Target, C_GCAxxG_C_C family protein from Candidatus Avoscillospira, numbered sequentially: MDSQEKATQLHDAGWNCCQAVLGSCCKRFEMRPEQAFHLGAFFGAGMRCGSVCGAVTGALMALGLAYGDENNRSSRKSHAFLKAFEAEFGHVDCKDLVAPAGMSKKAMCPKYIQFAAKYLEDEFR
Starting binder, a nanobody, also numbered sequentially along its chain: QVQLVESGGGLVQAGGSLRLSCAASGFTSTVFFMAWYRQAPGKEREWVAAINSDEATRKYADSVKGRFTISRDNAKNTVYLQMNSLKPEDTAVYYCYVMDFDDYWGQGTQVTVSA

Backbone model:
């Protein structure tokens, strides 16, 4: 099962967007599923306030696990992801991602989750 | 070596009940996340219910709320699905799912609900 399928499956099973994206990386980082579930718990629904999308925050956590060295305070990895996400979807905030199309958050969240999971899979190859 | 063994499926009339079990073996510790999924012919596999290792954090798909109850026995790494008030729409192969570092699926057990 690839990371896109896993993130989608976890989200379907009640994990929020952040938990789902981070949870798709558990094997790679030898992270316990419980840790991913707890770390992402308050980042769903744009940090519960319509702010930064959970798929984005979950991806940044995964990039931090891979590249969060103290000596690399200016992380080009996080900037590159944010630019790619914004280029694909136009926004990074949950409130902006769902409002213009008239589509429900449930219909759009899988797309954001799948993009983030695919980006991470390609990045960590 | 990891094994997931489902049991308890079968043929039942509408309004009836079944209890599914899935014994998870080969794990070195209590698994955190266990779930039931189902797949009807010609349809995508869909999530039914999930339970965390605290035995109390439970989630259900809207289509089964109030009719199905998920539970688990951590000493046996076994998850259960009590299915009450069964409908023909519940007819599917039911799969046990366990997440550890990797994903593990059972082979599935058939549930058939006749009118």
């Amino acid at each position: 099962m690839d990371s896109q399928e896993k993130a989608t499956q976890l989200h379907d099973a009640g994990w929020n967007c952040c938990q789902a994206v981070l949870g798709s990386c558990c094997k790679r980082f030898e992270m316990r599923p419980e840790q991913a579930f707890h770390l992402g718990a308050f980042f769903g629904a744009g940090m519960r306030c319509g702010s930064v999308c959970g798929a984005v925050t979950g991806a940044l956590m995964a990039l931090g696990l891979a590249y969060g060295d103290e000596n690399n305070r200016s992380s080009r990895k996080s900037h590159a992801f944010l630019k790619a996400f914004e280029a694909e979807f136009g926004h990074v905030d949950c409130k902006d991602l769902v409002a213009p199309a008239g589509m429900s958050k449930k219909a759009m969240c899988p797309k954001y989750i799948q993009f983030a999971a695919k980006y991470l899979e390609d990045e960590f190859r | 070596q990891v094994q997931l063994v489902e049991s308890g499926g079968g043929l039942v009339q509408a309004g009836g009940s079944l209890r599914l079990s899935c014994a998870a073996s080969g794990f070195t510790s209590t698994v955190f996340f266990m779930a039931w999924y189902r797949q009807a012919p010609g349809k995508e596999r869909e999530w039914v219910a999930a339970i965390n290792s605290d035995e109390a954090t439970r989630k259900y798909a809207d289509s089964v709320k109030g009719r199905f109850t998920i539970s688990r026995d951590n000493a046996k790494n076994t998850v259960y699905l009590q299915m009450n008030s069964l409908k023909p729409e519940d007819t599917a192969v039911y799969y046990c799912y366990v997440m550890d570092f990797d994903d593990y699926w059972g082979q599935g057990t058939q549930v058939t609900v006749s009118a």

Every structure here was modelled, and every verdict on binding is a prediction drawn from the modelled interface; nothing was measured.

## Round 1: N52L, Y97R

Tagged N52L in CDR2 and Y97R in CDR3; the binder was now predicted to bind the target less readily than the starting design. Asn52 had barely reached the target's Phe37, and Leu52 packed against it. Tyr97 had lain on the target's Gln9; Arg97 hydrogen-bonded to Gln9 instead. Elsewhere, the binder's Tyr37 lost its hydrogen bond to the Gln9 backbone, and Met99 lost its contact with the target's Cys26. Arginine may have been a poor swap for a flat aromatic ring here, though the paired substitutions cannot be separated. Neither was kept.

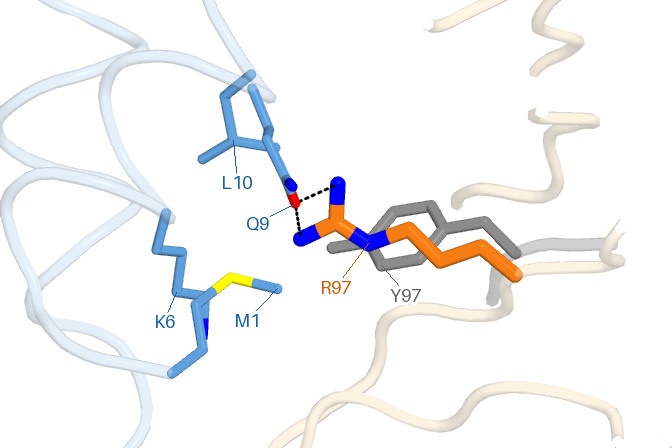
Close-up of Y97R with the old side chain in gray, the new one in orange and the target's residues, including Lys6, Gln9 and Leu10, in blue. Throughout, dashed lines are the polar contacts of just the one model drawn; a bond that most other predictions lack is treated as absent in the text.

## Round 2: Y97N, D100W

Logged Y97N and D100W, both in CDR3. Predicted affinity for the target: much worsened. In the working design, still the starting one, Tyr97 packed on the target's Gln9, while Asp100 only grazed its Pro33. With both substitutions in place the model no longer settled on a trustworthy arrangement, so no new contacts can be described. Tryptophan is far bulkier than aspartate and may not have fitted so near the target surface; the loss of the Tyr97 ring could equally have mattered. Both were dropped.

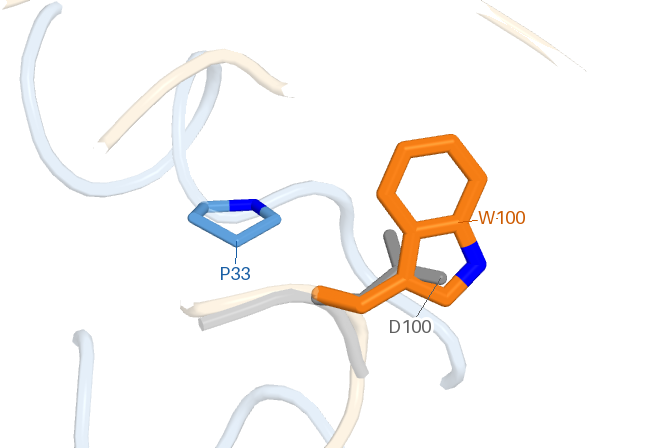
Close-up of D100W beside the target's Pro33.

## Round 3: T57Y, D103S

T57Y in CDR2 and D103S in CDR3 together appeared strongly beneficial to binding, by prediction. Thr57 had made no steady contact with the target, whereas Tyr57 packed on the target's Phe37. Asp103 had formed a salt bridge with the target's Lys6 and touched its Met1; Ser103 only brushed Lys6 and Gln9. That lost charge pairing was made up next door, where the binder's Asp102 now bridged Lys6 as well as Lys27. Phe101 also gained a backbone-to-backbone hydrogen bond with Lys27, and Phe32 reached the target's Trp15. One acid serving both lysines may have been enough, but the pair was tested only together. Both substitutions entered the working design.

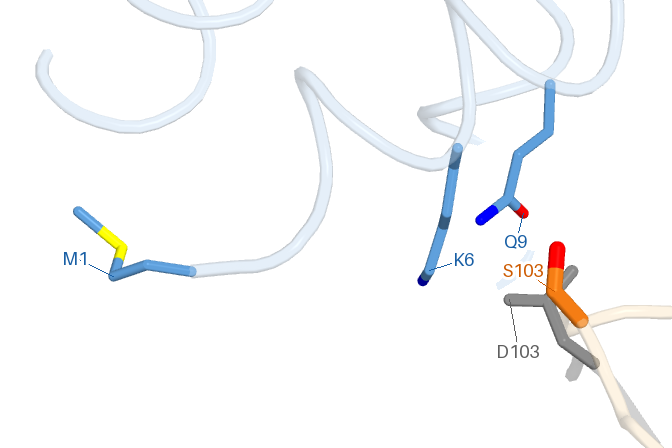
Close-up of D103S with the target's Met1, Lys6 and Gln9.

## Round 4: F32V, F101W

Tagged F32V in CDR1 and F101W in CDR3; the binder was now predicted to bind the target far less readily. Phe32 had been packed among the target's Trp15, Pro33, Glu34 and Phe37. Phe101 had lain against Glu30, Met31 and Arg32 while its backbone paired with that of Lys27. The altered binder had no dependable modelled placement, so its contacts are unknown. Valine is smaller than phenylalanine and has no ring, which may have left the Phe32 site underfilled; the part played by Trp101 remains open. The working design stood unchanged.

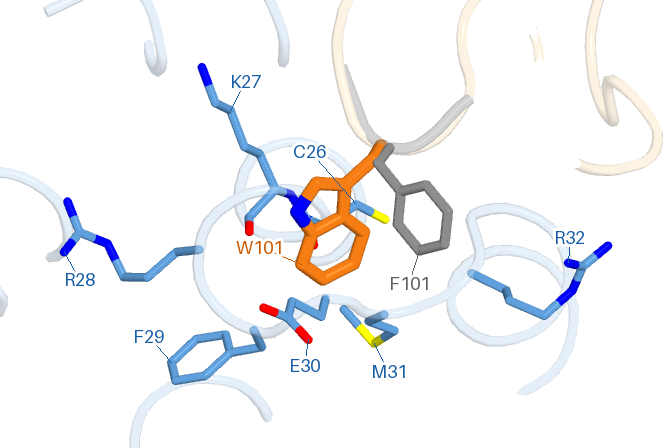
Close-up of F101W, the variant laid onto the earlier design's pose, with target residues from Cys26 to Arg32.

## Round 5: S29R, F33M

Logged S29R and F33M, both in CDR1. Predicted affinity for the target: improved. Ser29 had barely met the target's Arg32. Arg29 formed a salt bridge with the target's Glu34, although it also sat near the like-charged Arg32. Met33 kept the same partners as Phe33, the target's Ala13 and Trp15. Binder Phe101 added a contact with Pro33, while Met99 gave one up. The new pairing of opposite charges at Glu34 is the likeliest contributor, though nothing isolated it from F33M. Both substitutions were carried forward.

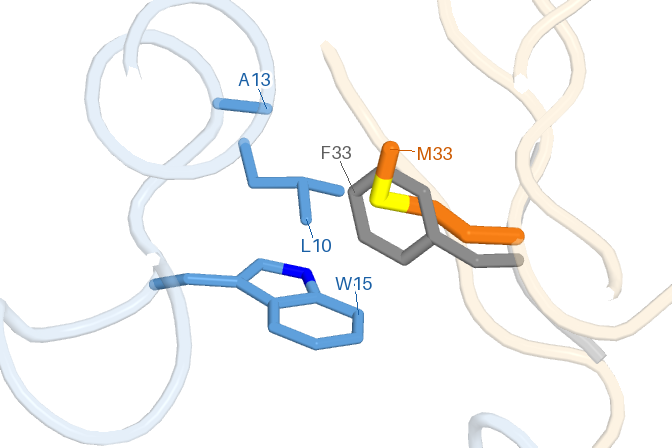
Close-up of F33M with the target's Leu10, Ala13 and Trp15.

## Round 6: N52S, Y97R, D102T

N52S in CDR2, with Y97R and D102T in CDR3, appeared strongly detrimental to binding in the prediction. In the working design, Asn52 barely touched the target's Phe37, Tyr97 packed on Gln9, and Asp102 held salt bridges to both Lys6 and Lys27. The model gave no reliable placement for the triple variant, so what replaced those contacts cannot be said. Threonine carries no charge and could not have answered the two lysines, which may explain much of the drop. All three were discarded.

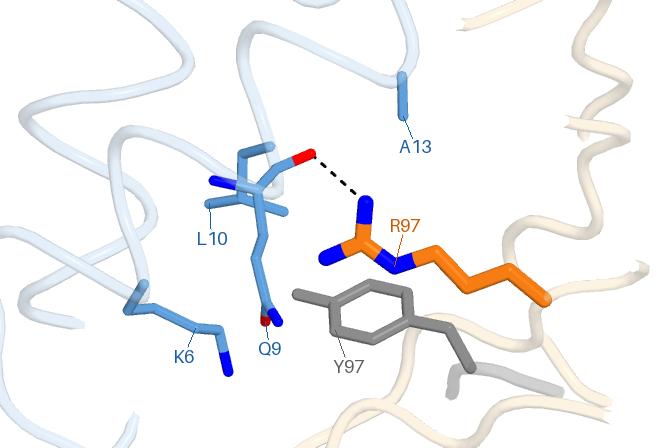
Close-up of Y97R with the target's Lys6, Gln9, Leu10 and Ala13.

## Round 7: F32I, D102E

Tagged F32I in CDR1 and D102E in CDR3; the binder was now predicted to bind the target far less readily. Phe32 had filled the site formed by the target's Trp15, Pro33, Glu34 and Phe37, and Asp102 had bridged Lys6 and Lys27. Once more no confident arrangement emerged, and the new contacts are unknown. Glutamate keeps the negative charge but is longer, so charge alone may not satisfy this spot; isoleucine's lack of a ring is an equally possible cause. The working design was retained.

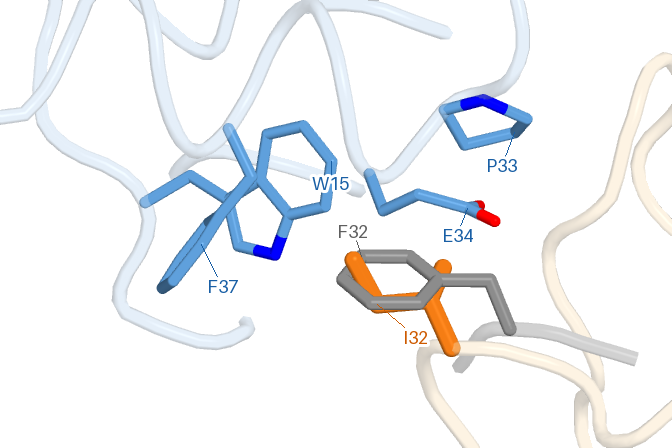
Close-up of F32I with the target's Trp15, Pro33, Glu34 and Phe37.

## Round 8: F32R, M99Y

Logged F32R in CDR1 and M99Y in CDR3. Predicted affinity for the target: much worsened. Phe32 had its usual place among Trp15, Pro33, Glu34 and Phe37, while Met99 rested on the target's Leu10 and Cys26. The modelled complex lost its definition, leaving neither new side chain with contacts that could be trusted. Arginine puts a charge where a greasy ring had been, a plausible reason for the fall. Tyr99 went untested on its own. Neither substitution was kept.

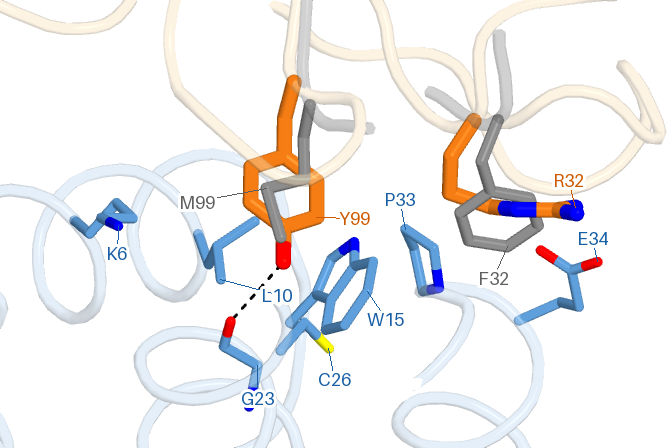
Close-up of M99Y and F32R with target residues including Leu10, Trp15, Cys26, Pro33 and Glu34.

## Round 9: F32S, Y57W

F32S in CDR1 and Y57W in CDR2 together appeared strongly detrimental to predicted binding. Phe32 had covered the target's Trp15, Pro33, Glu34 and Phe37. Tyr57 had packed on Phe37 too, and its side chain hydrogen-bonded to the backbone of Gly14. The variant had no settled modelled pose, so the fate of these contacts is unclear. Serine is small and polar, and probably could not replace the phenylalanine's greasy surface. The effect of Trp57 cannot be separated out. The working design did not change.

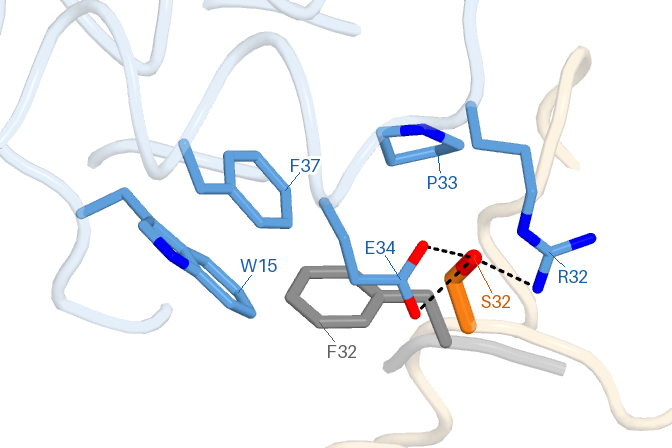
Close-up of F32S with the target's Trp15, Arg32, Pro33, Glu34 and Phe37.

## Round 10: M33Y, M99L

Tagged M33Y in CDR1 and M99L in CDR3; the binder was now predicted to bind the target far less readily. Met33 had touched the target's Ala13 and Trp15, and Tyr33 kept only Trp15. Leu99 held on to Leu10, picked up Trp15 and Pro33, and let go of Cys26. Nearby, binder Phe32 lost Trp15 and Tyr97 lost Gln9. Tyrosine's extra bulk at position 33 may have disturbed its neighbours, but the contacts do not fully account for so large a drop. Both were set aside.

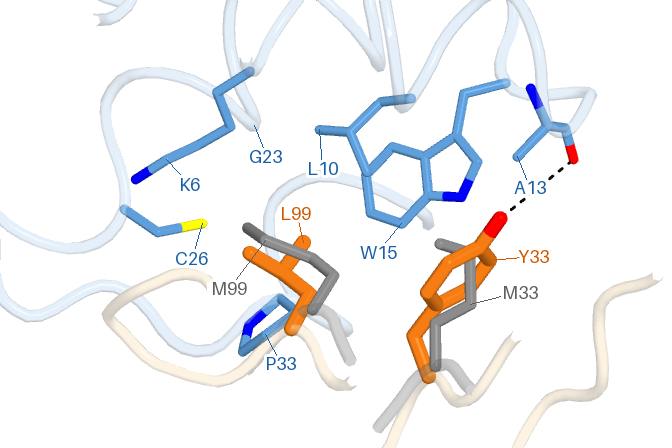
Close-up of M99L and M33Y with target residues including Leu10, Ala13, Trp15, Cys26 and Pro33.

## Round 11: R29S, D100E, D102N

Logged R29S in CDR1, with D100E and D102N in CDR3. Predicted affinity for the target: much worsened. Arg29 had bridged the target's Glu34, and Ser29 only brushed Arg32. Glu100 gained a salt bridge with Arg32, where Asp100 had merely sat near the like-charged Glu34. Asp102 had bridged Lys6 and Lys27, while Asn102 scarcely touched either. Asparagine is uncharged, so losing those lysine pairings probably outweighed the new one at Arg32. The three changes were not tested apart, and none was carried forward.

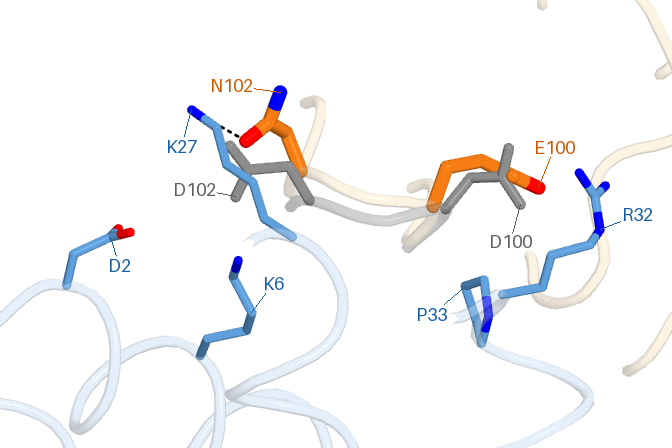
Close-up of D102N and D100E with the target's Asp2, Lys6, Lys27, Arg32 and Pro33.

## Round 12: N52G, M99L, D100G

N52G in CDR2, with M99L and D100G in CDR3, appeared strongly detrimental to binding, again by prediction. Asn52's faint touch on the target's Phe37 vanished with glycine. Leu99 met Leu10, Trp15 and Pro33 but not Cys26. Gly100 just grazed Pro33, where Asp100 had been close to Glu34. Away from the substitutions, Arg29 lost its salt bridge with Glu34, and Phe101 lost both its backbone pairing with Lys27 and its contact with Pro33. Loss of the charge pair may have contributed, but no single cause stands out. The working design stayed put.

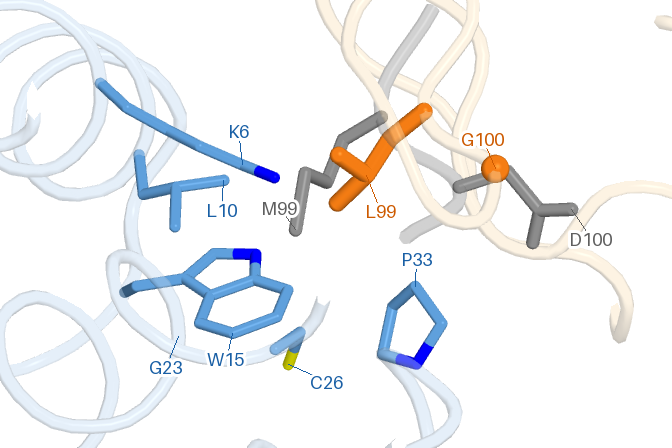
Close-up of M99L and D100G with target residues including Lys6, Leu10, Trp15, Cys26 and Pro33.

## Round 13: N52L, Y57S, M99F

Tagged N52L and Y57S in CDR2 and M99F in CDR3; the binder was now predicted to bind the target more readily. Leu52 packed on the target's Phe37, which Asn52 had barely reached. Ser57 made no steady contact, giving up Tyr57's place on Phe37 and its hydrogen bond to the Gly14 backbone. Phe99 kept Met99's partners, Leu10 and Cys26, and added Trp15 and Pro33. Ser103 also gained a hydrogen bond to Gln9. The broad greasy ring at position 99 suits these mostly nonpolar neighbours and may have helped, although the three substitutions share the credit. All three joined the working design.

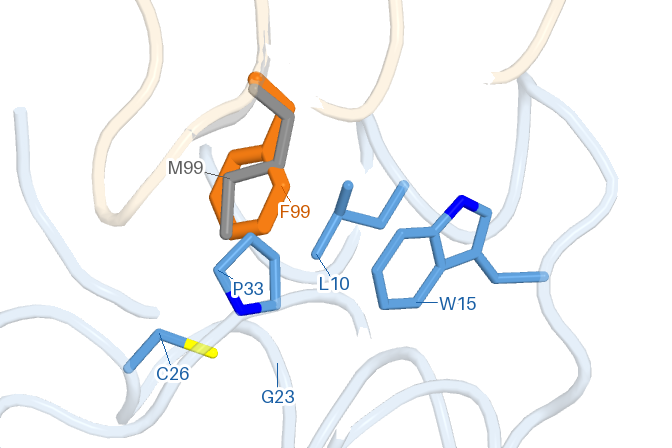
Close-up of M99F with the target's Leu10, Trp15, Gly23, Cys26 and Pro33.

## Round 14: R29P, F99L

Logged R29P in CDR1 and F99L in CDR3. Predicted affinity for the target: much worsened. Arg29 had bridged the target's Glu34, and Pro29 made no steady contact at all. Leu99 kept Leu10, Trp15 and Pro33 but lost Cys26. Binder Tyr97 also lost both its packing and its hydrogen bond at Gln9. Proline cannot supply the positive charge that Glu34 had been paired with, a likely part of the loss. Arg29 and Phe99 both stayed.

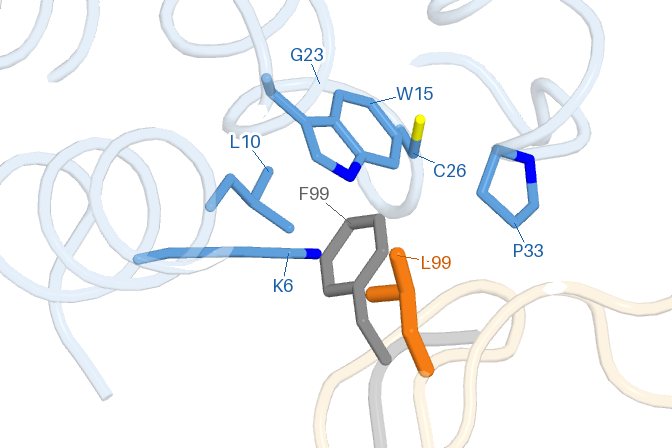
Close-up of F99L with target residues including Lys6, Leu10, Trp15, Cys26 and Pro33.

## Round 15: L52T, Y97T

L52T in CDR2 and Y97T in CDR3 together appeared detrimental to binding in the prediction. Leu52 had packed on the target's Phe37, and Thr52 made no steady contact. Tyr97 had both packed on Gln9 and hydrogen-bonded to it, whereas Thr97 barely reached it. The binder's Tyr37 picked up some packing on Gln9, evidently not enough to compensate. Threonine is smaller than either residue it replaced, which fits the lost contact at both places. Neither substitution was kept.

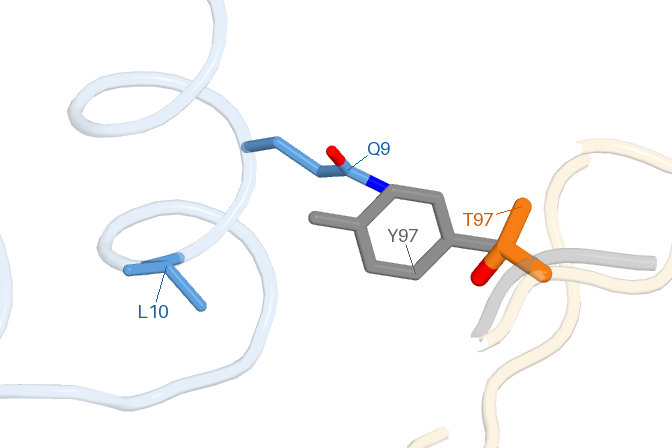
Close-up of Y97T with the target's Gln9 and Leu10.

## Round 16: L52D, F101L

Tagged L52D in CDR2 and F101L in CDR3; the binder was now predicted to bind the target less readily. Asp52 lost the packing that Leu52 had made on the target's Phe37. Leu101 kept the backbone pairing with Lys27 and the contact with Glu30, and touched Cys26, but no longer covered Met31, Arg32 or Pro33. A charged aspartate is a poor partner for an aromatic ring like Phe37, so that loss is a reasonable suspect alongside the smaller side chain at 101. The working design was left as it was.

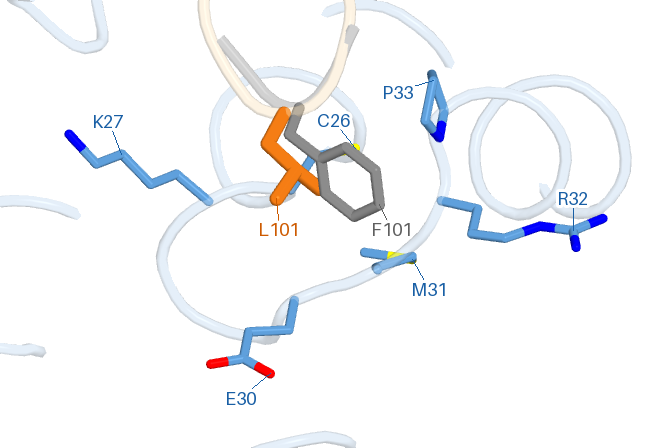
Close-up of F101L with the target's Cys26, Lys27, Glu30, Met31, Arg32 and Pro33.

## Round 17: Y97T, F99Q, D100Y

Logged Y97T, F99Q and D100Y, all in CDR3. Predicted affinity for the target: much worsened. Thr97 lost Tyr97's hold on the target's Gln9. Gln99 kept only Leu10, where Phe99 had also packed on Trp15, Cys26 and Pro33. Tyr100 just grazed Lys6 and Pro33. Beyond these, Arg29 lost its bridge to Glu34, and Asp102 lost the one to Lys6. Glutamine is polar and suits a largely nonpolar pocket poorly, a probable factor among several. None of the three was adopted.

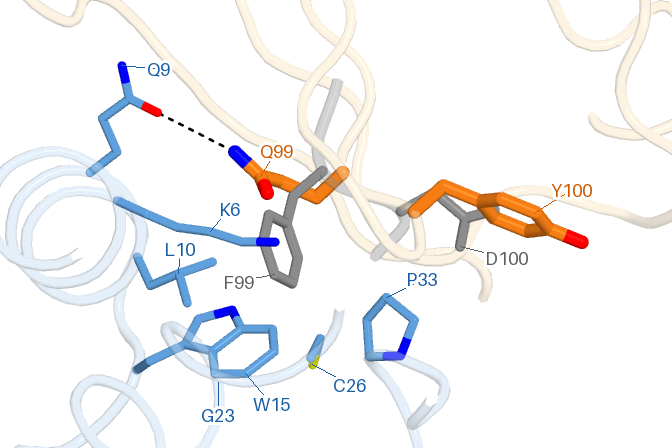
Close-up of F99Q and D100Y with target residues including Lys6, Gln9, Leu10, Trp15, Cys26 and Pro33.

## The overall best

The working design from round 13 finished as the best, predicted to bind far better than the starting binder. It differs from the start by S29R, F33M, N52L, T57S, M99F and D103S.

Final binder: QVQLVESGGGLVQAGGSLRLSCAASGFTRTVFMMAWYRQAPGKEREWVAAILSDEASRKYADSVKGRFTISRDNAKNTVYLQMNSLKPEDTAVYYCYVFDFDSYWGQGTQVTVSA

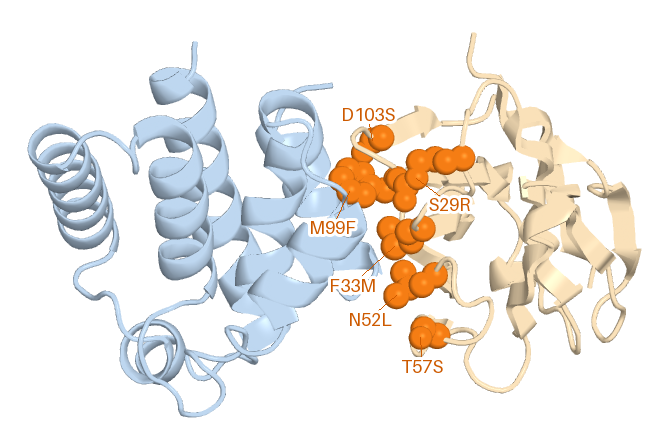
The whole final complex, with the target in pale blue, the binder in pale orange and the side chains that differ from the start as orange spheres.

## What this target wants from a binder

The predictions favor an aromatic, greasy core flanked by well-placed charges. Phe32 sits at its centre, against the target's Trp15, Pro33, Glu34 and Phe37. Valine, isoleucine, arginine and serine there all came with large predicted losses, though always beside another substitution. Position 99 favors phenylalanine over Leu10, Trp15, Cys26 and Pro33; leucine and glutamine fared badly in their combinations, and tyrosine was tried only alongside F32R. Phe101 is best left alone, and Met33 served better than tyrosine in the pairings tried.

The charges need matching. Asp102 faces the target's Lys6 and Lys27, and threonine, glutamate and asparagine all accompanied large losses. Arg29 pairs with Glu34, which serine and proline could not do. A second acid at 103 seems unnecessary, since serine there was part of a large gain.

Tyr97 suits Gln9 better than arginine, asparagine or threonine did, as far as combined changes can show. Leu52 gives Phe37 a nonpolar partner, but it helped only in some company: it was also present in the losing first round. Position 57 looks tolerant, as tyrosine and then serine each arrived with a gain. Asp100 sits uneasily near Glu34, yet tryptophan, glutamate, glycine and tyrosine all appeared in losing sets, so it is safest kept.

The things to avoid, on these predictions, are small or polar side chains in the greasy core and the loss of the acid facing the two lysines.